# Refining a minibinder against MabA

The target is the bacterial 3-oxoacyl-[acyl-carrier-protein] reductase MabA: MTRVAVVTGGASGMGEATCHELGRRGHAVAVLDLDEVAAQRVVDSLRADGVSALAVGVDVSDHAAVGEAFAKVRTELGPVHILVTSAGMVAFAPSIEITPADWKRVIDVNLTGTFYCCQSALPDMIEAGWGRIVMISSSSAQRGSPGMAHYAASKGALISLTKSFAREYGPTGITVNNIPPSGIETPMQHQSQAEGHLPPNEQMAASIPIGHLGTGDDIAAAVGFLCSEEAGFITGQTLGVNGGSVM

The starting design is a 73-residue minibinder: SINFDLPALALLSHIDDPKLKEEVKEKTKEAKEAQAKGDKEEVKKAKDFFAFLLYFHVGTPSPKSVDFPTRSS

Computed backbone of the complex, before any changes:
Amino acid sequence: MTRVAVVTGGASGMGEATCHELGRRGHAVAVLDLDEVAAQRVVDSLRADGVSALAVGVDVSDHAAVGEAFAKVRTELGPVHILVTSAGMVAFAPSIEITPADWKRVIDVNLTGTFYCCQSALPDMIEAGWGRIVMISSSSAQRGSPGMAHYAASKGALISLTKSFAREYGPTGITVNNIPPSGIETPMQHQSQAEGHLPPNEQMAASIPIGHLGTGDDIAAAVGFLCSEEAGFITGQTLGVNGGSVM
Amino acid sequence: SINFDLPALALLSHIDDPKLKEEVKEKTKEAKEAQAKGDKEEVKKAKDFFAFLLYFHVGTPSPKSVDFPTRSS
């Protein structure tokens, strides 16, 4: 069944791979990203494959801008029934040196921005009696990371938000899950590997039980399944996609 | 200037392989030396090294999403 899907952070990384997977499954795809030019390149690629798609430049931490972005998606593609939140930023500081402004910035993008997108998408899902929300979290949400307390807190909060929304909206046919990825390679690393500036794939794969690196397509496949009709009994869950590297 | 100790600290907490841990430590030292010398190409290579390994081990949204910390000095 064709649905309208919004992917935040859809112009790069795992979000980009997710856009292509949802398009391959027959969904219309709205690519939301801070970088509208990069989002348009993804949309051009989707349209070349026959996918209805739209690019919207948006800072997810801006509540009014998020509302306008979702209104544009509704006007041009239709009501939103699939939301994947992959937008995020990464920052570092010793915990005692994290300034209020640094803390606020990370929380605003990673947590508050995810909430704003959910808040904008939920009315359409409630009206339909059907919806899928998948949040891209992080292994830092599961394990913590020294030097990244604000990042880890923001991603850890997505696990709690997953559970709260799952319990609140489950009666309306909406499922809410999150994926903490690990062990995923990107083509952007290949030149640095060929030049000897990054470890080769064989070395990086040595600690992965499945014996090889994942790709954005592995994340995208899990997202695509969680967004399918068949996944309707899976909600409130944290589904690690990591080849067994994080348990 | 970039404080390479911080992304290294985070990354080392996610790595079990002793050989890869040693590479991270060596790259951190090389990055600091390159930065002190103003070697912009080597600093860029170091940023790529950390960005890709953080994406891989931590599951950051994209290698492009890493905001490298600066030293106040």
């Amino acid at each position: 069944m064709t649905r309208v899907a919004v992917v935040t952070g859809g112009a790069s990384g795992m979000g980009e791979a997710t856009c292509h997977e949802l398009g391959r499954r027959g969904h219309a795809v709205a690519v939301l990203d801070l970088d509208e030019v990069a989002a348009q390149r993804v949309v051009d690629s989707l349209r070349a494959d026959g996918v209805s798609a739209l690019a919207v430049g948006v800072d997810v931490s801006d509540h009014a801008a998020v509302g306008e972005a979702f209104a544009k998606v509704r006007t041009e593609l239709g009501p939103v029934h699939i939301l994947v939140t992959s937008a995020g930023m990464v920052a570092f500081a010793p915990s005692i040196e994290i300034t209020p402004a640094d803390w606020k910035r990370v929380i605003d993008v990673n947590l508050t921005g995810t909430f704003y997108c959910c808040q904008s998408a939920l009315p359409d899902m409630i009206e339909a009696g059907w919806g899928r929300i998948v949040m891209i979290s992080s292994s830092s949400a599961q394990r913590g990371s020294p030097g990244m307390a604000h990042y880890a807190a923001s991603k850890g909060a997505l696990i709690s938000l997953t559970k709260s929304f799952a319990r609140e909206y489950g009666p309306t046919g909406i499922t809410v899950n999150n994926i903490p990825p690990s062990g995923i390679e990107t083509p952007m690393q290949h030149q640095s590997q060929a030049e000897g500036h990054l470890p080769p794939n064989e070395q990086m794969a040595a600690s992965i039980p499945i014996g090889h690196l994942g790709t954005g397509d592995d994340i995208a496949a899990a997202v695509g399944f969680l967004c399918s009709e068949e996944a309707g009994f899976i909600t409130g869950q944290t589904l690690g996609v990591n080849g067994g590297s994080v348990m | 200037s970039i404080n390479f100790d911080l992304p290294a600290l985070a990354l080392l907490s996610h790595i079990d392989d002793p050989k890869l841990k040693e590479e991270v430590k060596e790259k951190t030292k090389e990055a600091k030396e390159a930065q002190a010398k103003g070697d912009k190409e080597e600093v860029k290579k170091a940023k790529d090294f950390f960005a890709f390994l953080l994406y891989f081990h931590v599951g950051t949204p994209s290698p492009k999403s890493v905001d490298f910390p600066t030293r106040s000095s």

The binder's first helix lies against target loops bearing Phe92 and Pro146, while its second meets target Pro199. Its third helix runs past target Leu198, Met204 and Gly183 to Ser139, and the loop that follows pairs with the backbone of target Val90. All structures and binding effects here are computed, not measured, and may be mistaken. Each trial makes replacements in the template, the best binder so far.

1. With Leu6→Met and Tyr55→Phe, the binder is predicted to perform like the template. In the first helix, Met6 covers target Phe92, Ala93 and Pro94 as leucine does. In the third, Phe55 keeps target Met14, Ile184 and Thr186 and adds Glu185, suggesting that the tyrosine hydroxyl is dispensable. Neither replacement is kept.

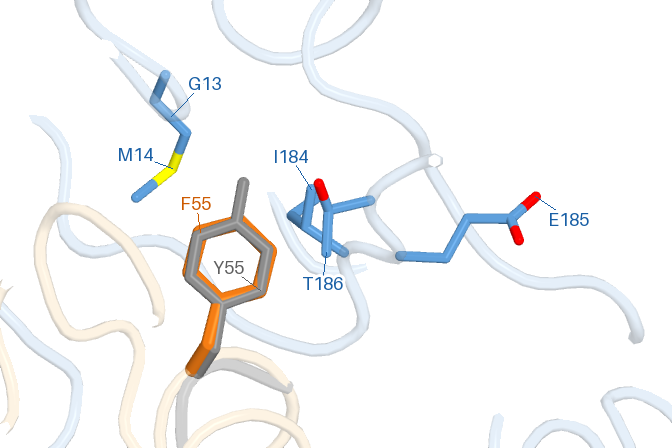
Tyr55→Phe, with the old side chain gray, the new one orange, and target residues including Met14, Ile184 and Thr186 blue. Here and below, any dashes link polar atoms that lie close in one sampled model; the text follows the consensus of the predictions, so the two can differ.

2. After His14→Ser, Glu23→Leu and Phe49→Leu, the modelled complex holds as before. In the first helix, the short Ser14 gives up packing against target Arg143 and a hydrogen bond to Ser145. Leu49 loses target Pro199, but Leu23, in the second helix, reaches both it and Leu198. Gains may offset losses, and the template stays.

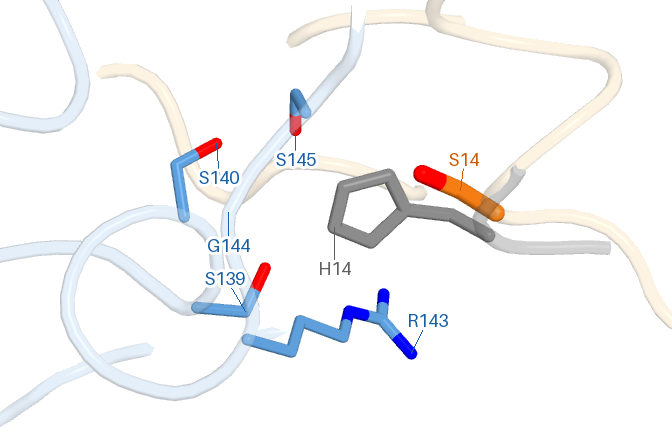
His14→Ser beside target Arg143 and Ser145.

3. Computationally, the binder carrying Lys45→Glu and Thr60→Val binds comparably to the template. Glu45, in the third helix, adds a hydrogen bond to target His197, perhaps worth little in competition with water. In the loop, Val60 rests on target Val90 like the similarly shaped threonine. Both are set aside.

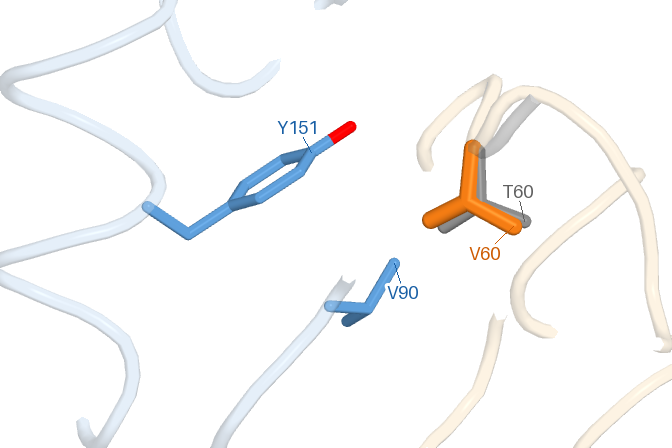
Thr60→Val near target Val90 and Tyr151.

4. With Leu6→Val, Asp17→Ile and Phe52→Trp in place, predicted binding is about the same. Val6 adds target Gly147, and Ile17, just past the first helix, settles against target Ala206 and Ser207. In the third helix, the larger Trp52 retains target Thr186, Met188 and Leu198 but loses Gln189. The template is unchanged.

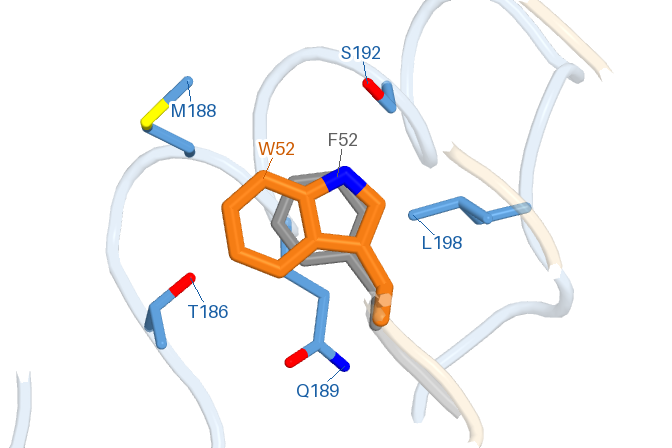
Phe52→Trp among target Thr186, Met188, Gln189 and Leu198.

5. The binder with His14→Leu and Glu23→Phe is expected to bind as strongly as the template. Leu14 still leans on target Arg143, but its nonpolar side chain cannot hydrogen-bond to Ser145. Phe23 spreads across target His197, Leu198 and Pro199, while binder Phe49 loses Pro199, so packing may simply be redistributed. Neither is retained.

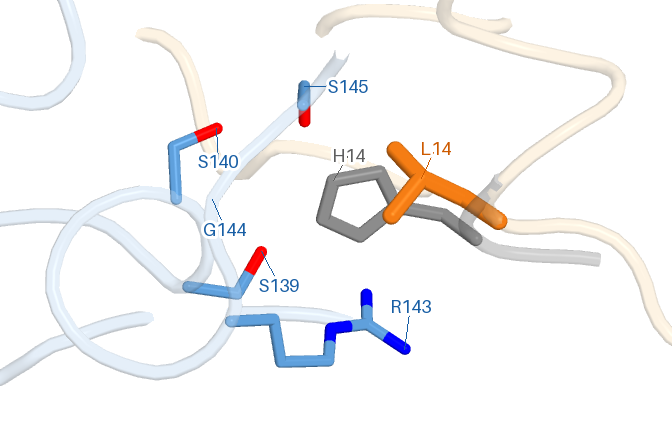
His14→Leu beside target Arg143 and Ser145.

6. For predicted binding, Lys19→Leu with Phe49→Tyr is neutral. Binder position 19, in the second helix, only grazes target Gln203 with either side chain. Tyr49 covers target Leu198 and Pro199 as phenylalanine does, with no evident partner for its hydroxyl. The template stays.

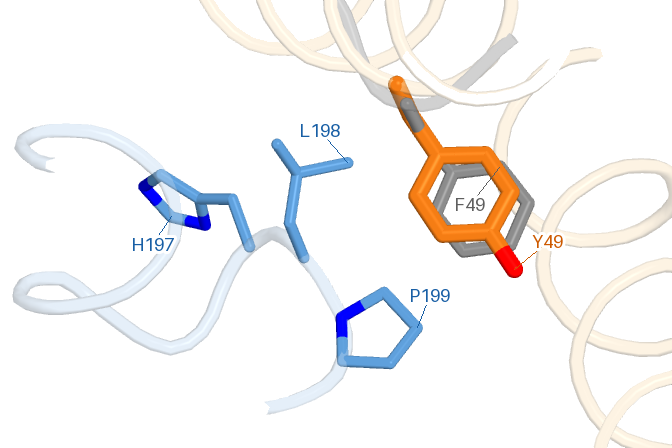
Phe49→Tyr near target His197, Leu198 and Pro199.

7. With Phe56→Ile and Pro61→Ala, the binder is predicted to outperform the template by a wide margin. Near the end of the third helix, Ile56 keeps the backbone hydrogen bond to target Gly183 and contact with Met204 and Leu213, but leaves Ile184 and Ile208. In the loop, Ala61 trades contact with target Gly88 for a backbone hydrogen bond with Met14, plausibly because alanine has the amide hydrogen that proline lacks. Binder Asp17 also engages target Ala206 and Ser207. Either replacement could drive the gain, and both enter the template.

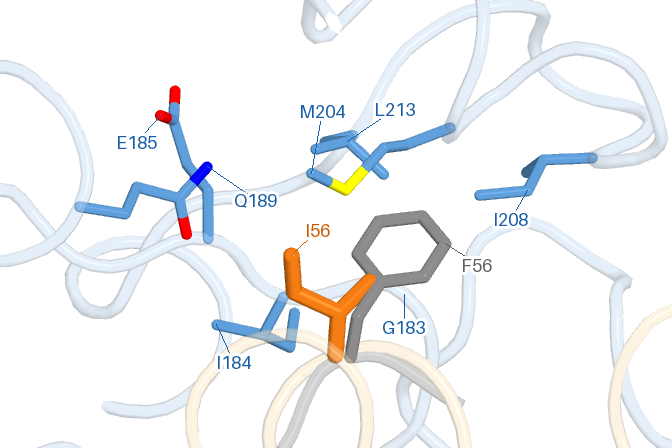
Phe56→Ile among target Gly183, Ile184, Met204 and Leu213.

8. Owing to Ser65→Thr and Asp67→Glu, the modelled complex strengthens. Both loop positions keep their backbone hydrogen bonds with target Val90. Glu67 preserves the salt bridge that aspartate makes to target Arg105, and its longer side chain also lies against Met89, which may explain the gain. Both are carried forward.

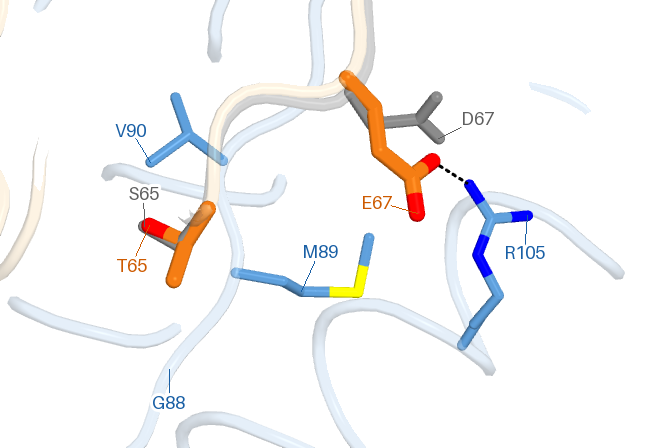
Asp67→Glu and Ser65→Thr beside target Met89, Val90 and Arg105.

9. Computationally, the binder carrying Ala61→Ser and Thr65→Ser binds comparably to the template. The backbone bonds to target Met14 and Val90 survive, and the hydroxyl of Ser61 adds a hydrogen bond to the backbone of target Ser86. Either small residue seems acceptable at 61. The template keeps Ala61 and Thr65.

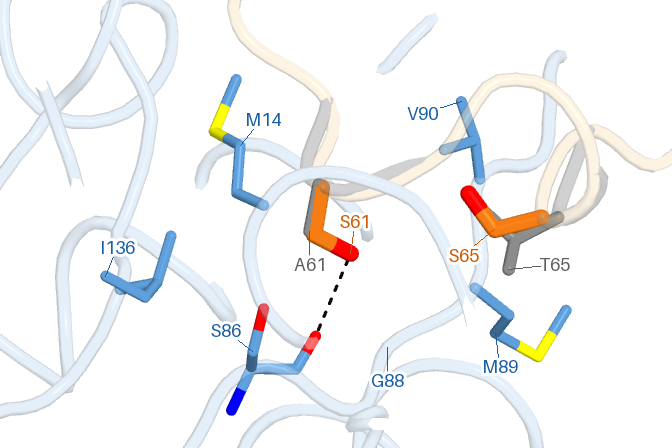
Ala61→Ser and Thr65→Ser near target Met14, Ser86 and Val90.

10. With Glu23→Tyr, Asp48→Gln and Tyr55→Phe in place, predicted binding is about the same. Tyr23 rests on target Pro199, while Gln48, in the third helix, merely brushes target Ser192. Phe55 keeps the tyrosine's partners and adds target Gly13, again suggesting little need for the hydroxyl. None is adopted.

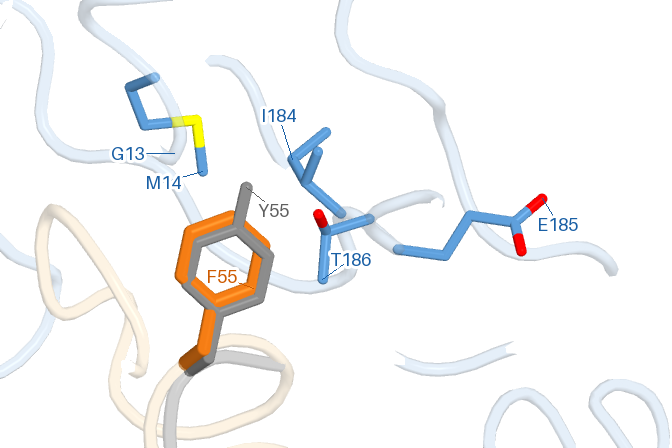
Tyr55→Phe among target Gly13, Met14, Ile184 and Thr186.

11. The binder with Asp16→Glu, His57→Phe and Thr60→Ile is expected to bind more strongly than the template. Glu16 remains at the fringe, near target Ser207. Phe57, in the third helix, stays against target Met204 as its backbone hydrogen bond moves from Ser182 to Ser139. Ile60 spans target Val90 and Tyr151, whereas threonine and the earlier valine engage only Val90. A better hydrophobic fit is plausible, though the contributions cannot be separated. All three join the template.

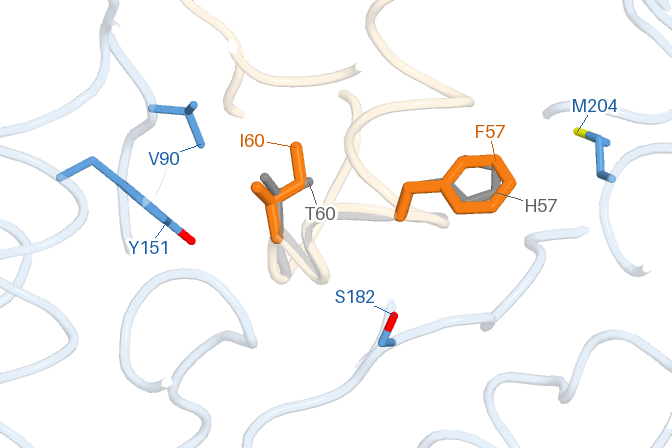
His57→Phe and Thr60→Ile with target Val90, Tyr151, Ser182 and Met204.

12. For predicted binding, Ile56→Trp with Ser62→Gln is severely detrimental. Trp56 leaves target Leu213 for Glu185, Gln189 and Gln193, and binder Asp17 loses target Ala206 and Ser207. In the loop, Gln62 hydrogen-bonds to the backbone of target Gly9 instead of to Ser12. The indole may be too bulky for the space isoleucine fills, though Gln62 could share the blame. Both are discarded.

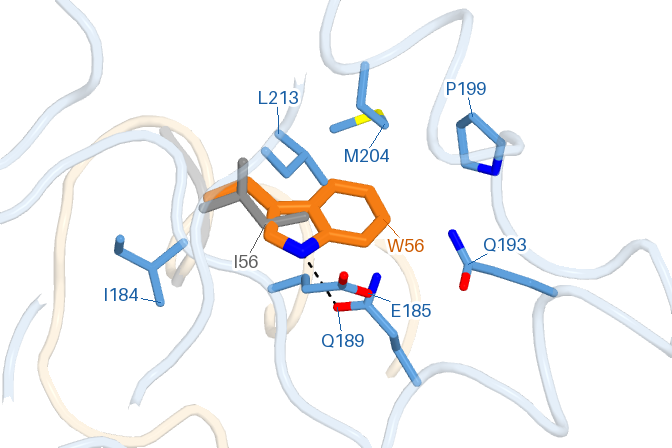
Ile56→Trp among target Glu185, Gln189, Met204 and Leu213.

13. With Lys45→Glu and Thr65→Ser, the binder is predicted to perform like the template. Glu45 again hydrogen-bonds to target His197. Lacking threonine's methyl group, Ser65 loses target Gly88 but keeps the backbone pairing with Val90, which may matter more. The template stands.

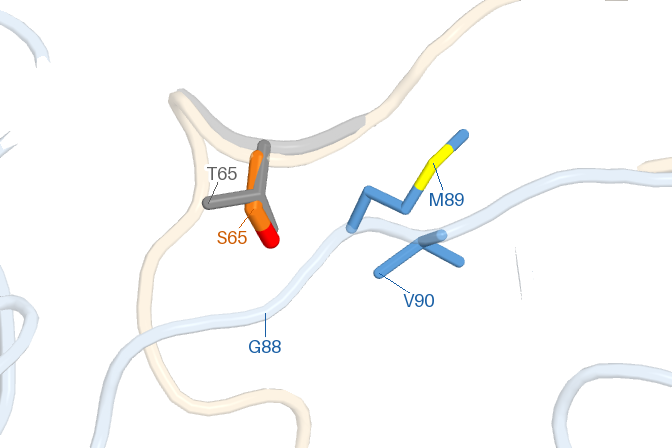
Thr65→Ser beside target Gly88, Met89 and Val90.

14. After Lys19→Leu and Ile56→Asn, the modelled complex holds as before. Leu19 remains peripheral. Asn56 keeps the backbone bond to target Gly183 and exchanges packing against Met204 and Leu213 for hydrogen bonds to Ile184 and Gln189. Alongside the phenylalanine and tryptophan variants, this suggests that modest size matters more at 56 than hydrophobicity. Neither replacement is kept.

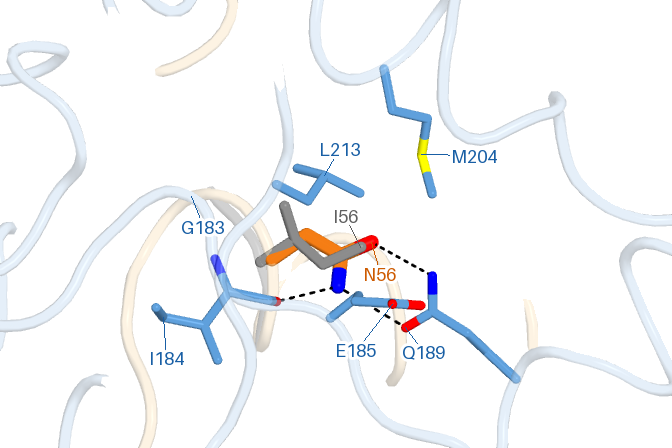
Ile56→Asn among target Gly183, Ile184, Gln189 and Met204.

15. Computationally, the binder carrying Leu9→Met, Gly59→His and Val66→Ile binds far less favorably than the template. Met9 stays on target Pro146, while Ile66 draws back from target Phe92. At the start of the loop, His59 presses against target Met14, Ile136, Ser138 and Pro181. New hydrogen bonds form, but binder Phe57 loses its bond to target Ser139, and binder Val58 its pairing with that residue's backbone. Crowding where glycine had no side chain is a plausible cause, though not isolated. All three are rejected.

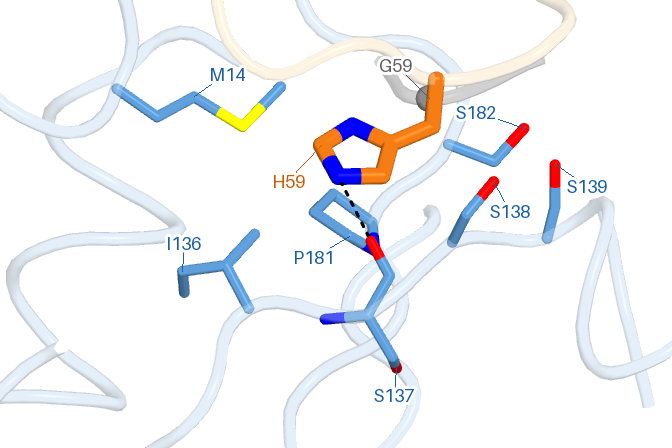
Gly59→His among target Met14, Ile136, Ser138, Ser139 and Pro181.

16. With Phe52→Tyr and Ala61→Lys in place, predicted binding is weaker. Tyr52 keeps the ring's contacts and adds a hydrogen bond to the backbone of target Met188. Lys61 reaches target Gly9, Ser12, Ser86 and Ala87 but forfeits the backbone bond with Met14, and nearby binder loop residues lose packing. The long lysine may be unseating the loop. Neither is adopted.

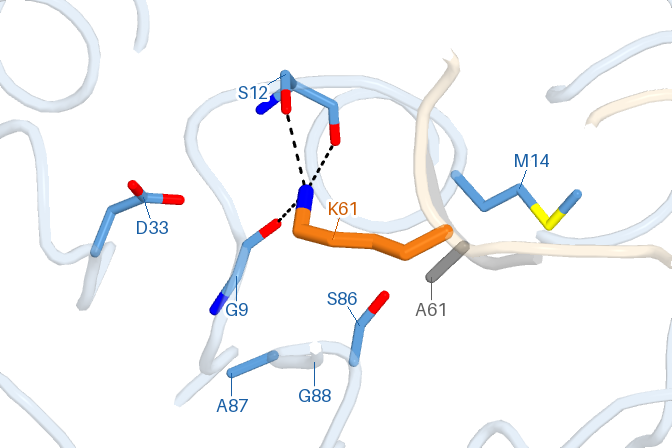
Ala61→Lys near target Gly9, Ser12, Met14 and Ser86.

The best design is that of trial 11, which carries Asp16→Glu, Phe56→Ile, His57→Phe, Thr60→Ile, Pro61→Ala, Ser65→Thr and Asp67→Glu. It is predicted to bind far better than the start, with a confidently modelled interface.

Its sequence is: SINFDLPALALLSHIEDPKLKEEVKEKTKEAKEAQAKGDKEEVKKAKDFFAFLLYIFVGIASPKTVEFPTRSS

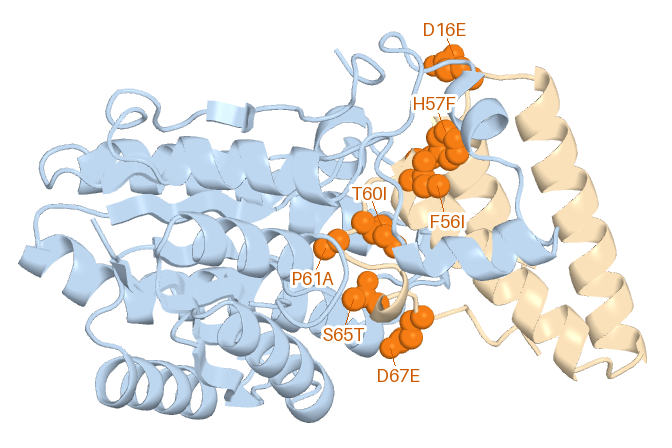
The final complex, with the target pale blue, the binder pale orange, and side chains that differ from the start as orange spheres.

Against MabA, the predictions favor a close fit where the binder's third helix ends and its loop begins. Backbone hydrogen bonds link binder position 56 to target Gly183, 57 and 58 to Ser139, 61 to Met14, and 65 and 67 to Val90. Because replacements come in groups, side-chain preferences are inferences: compact isoleucine or asparagine at 56, hydrophobic residues at 57 and 60, glycine at 59, alanine or serine at 61, and glutamate at 67 to meet target Met89 and Arg105.

Around this core, nonpolar or aromatic residues at binder positions 6, 49, 52 and 55 cover the target near Phe92, Leu198 and Thr186, and tolerate similar substitutes. Changes at binder positions 14, 19, 23 and 45 bring no evident predicted gain. Above all, the predictions argue against bulky side chains at 56, 59 and 61, whose new contacts can come at the expense of existing packing and backbone bonds.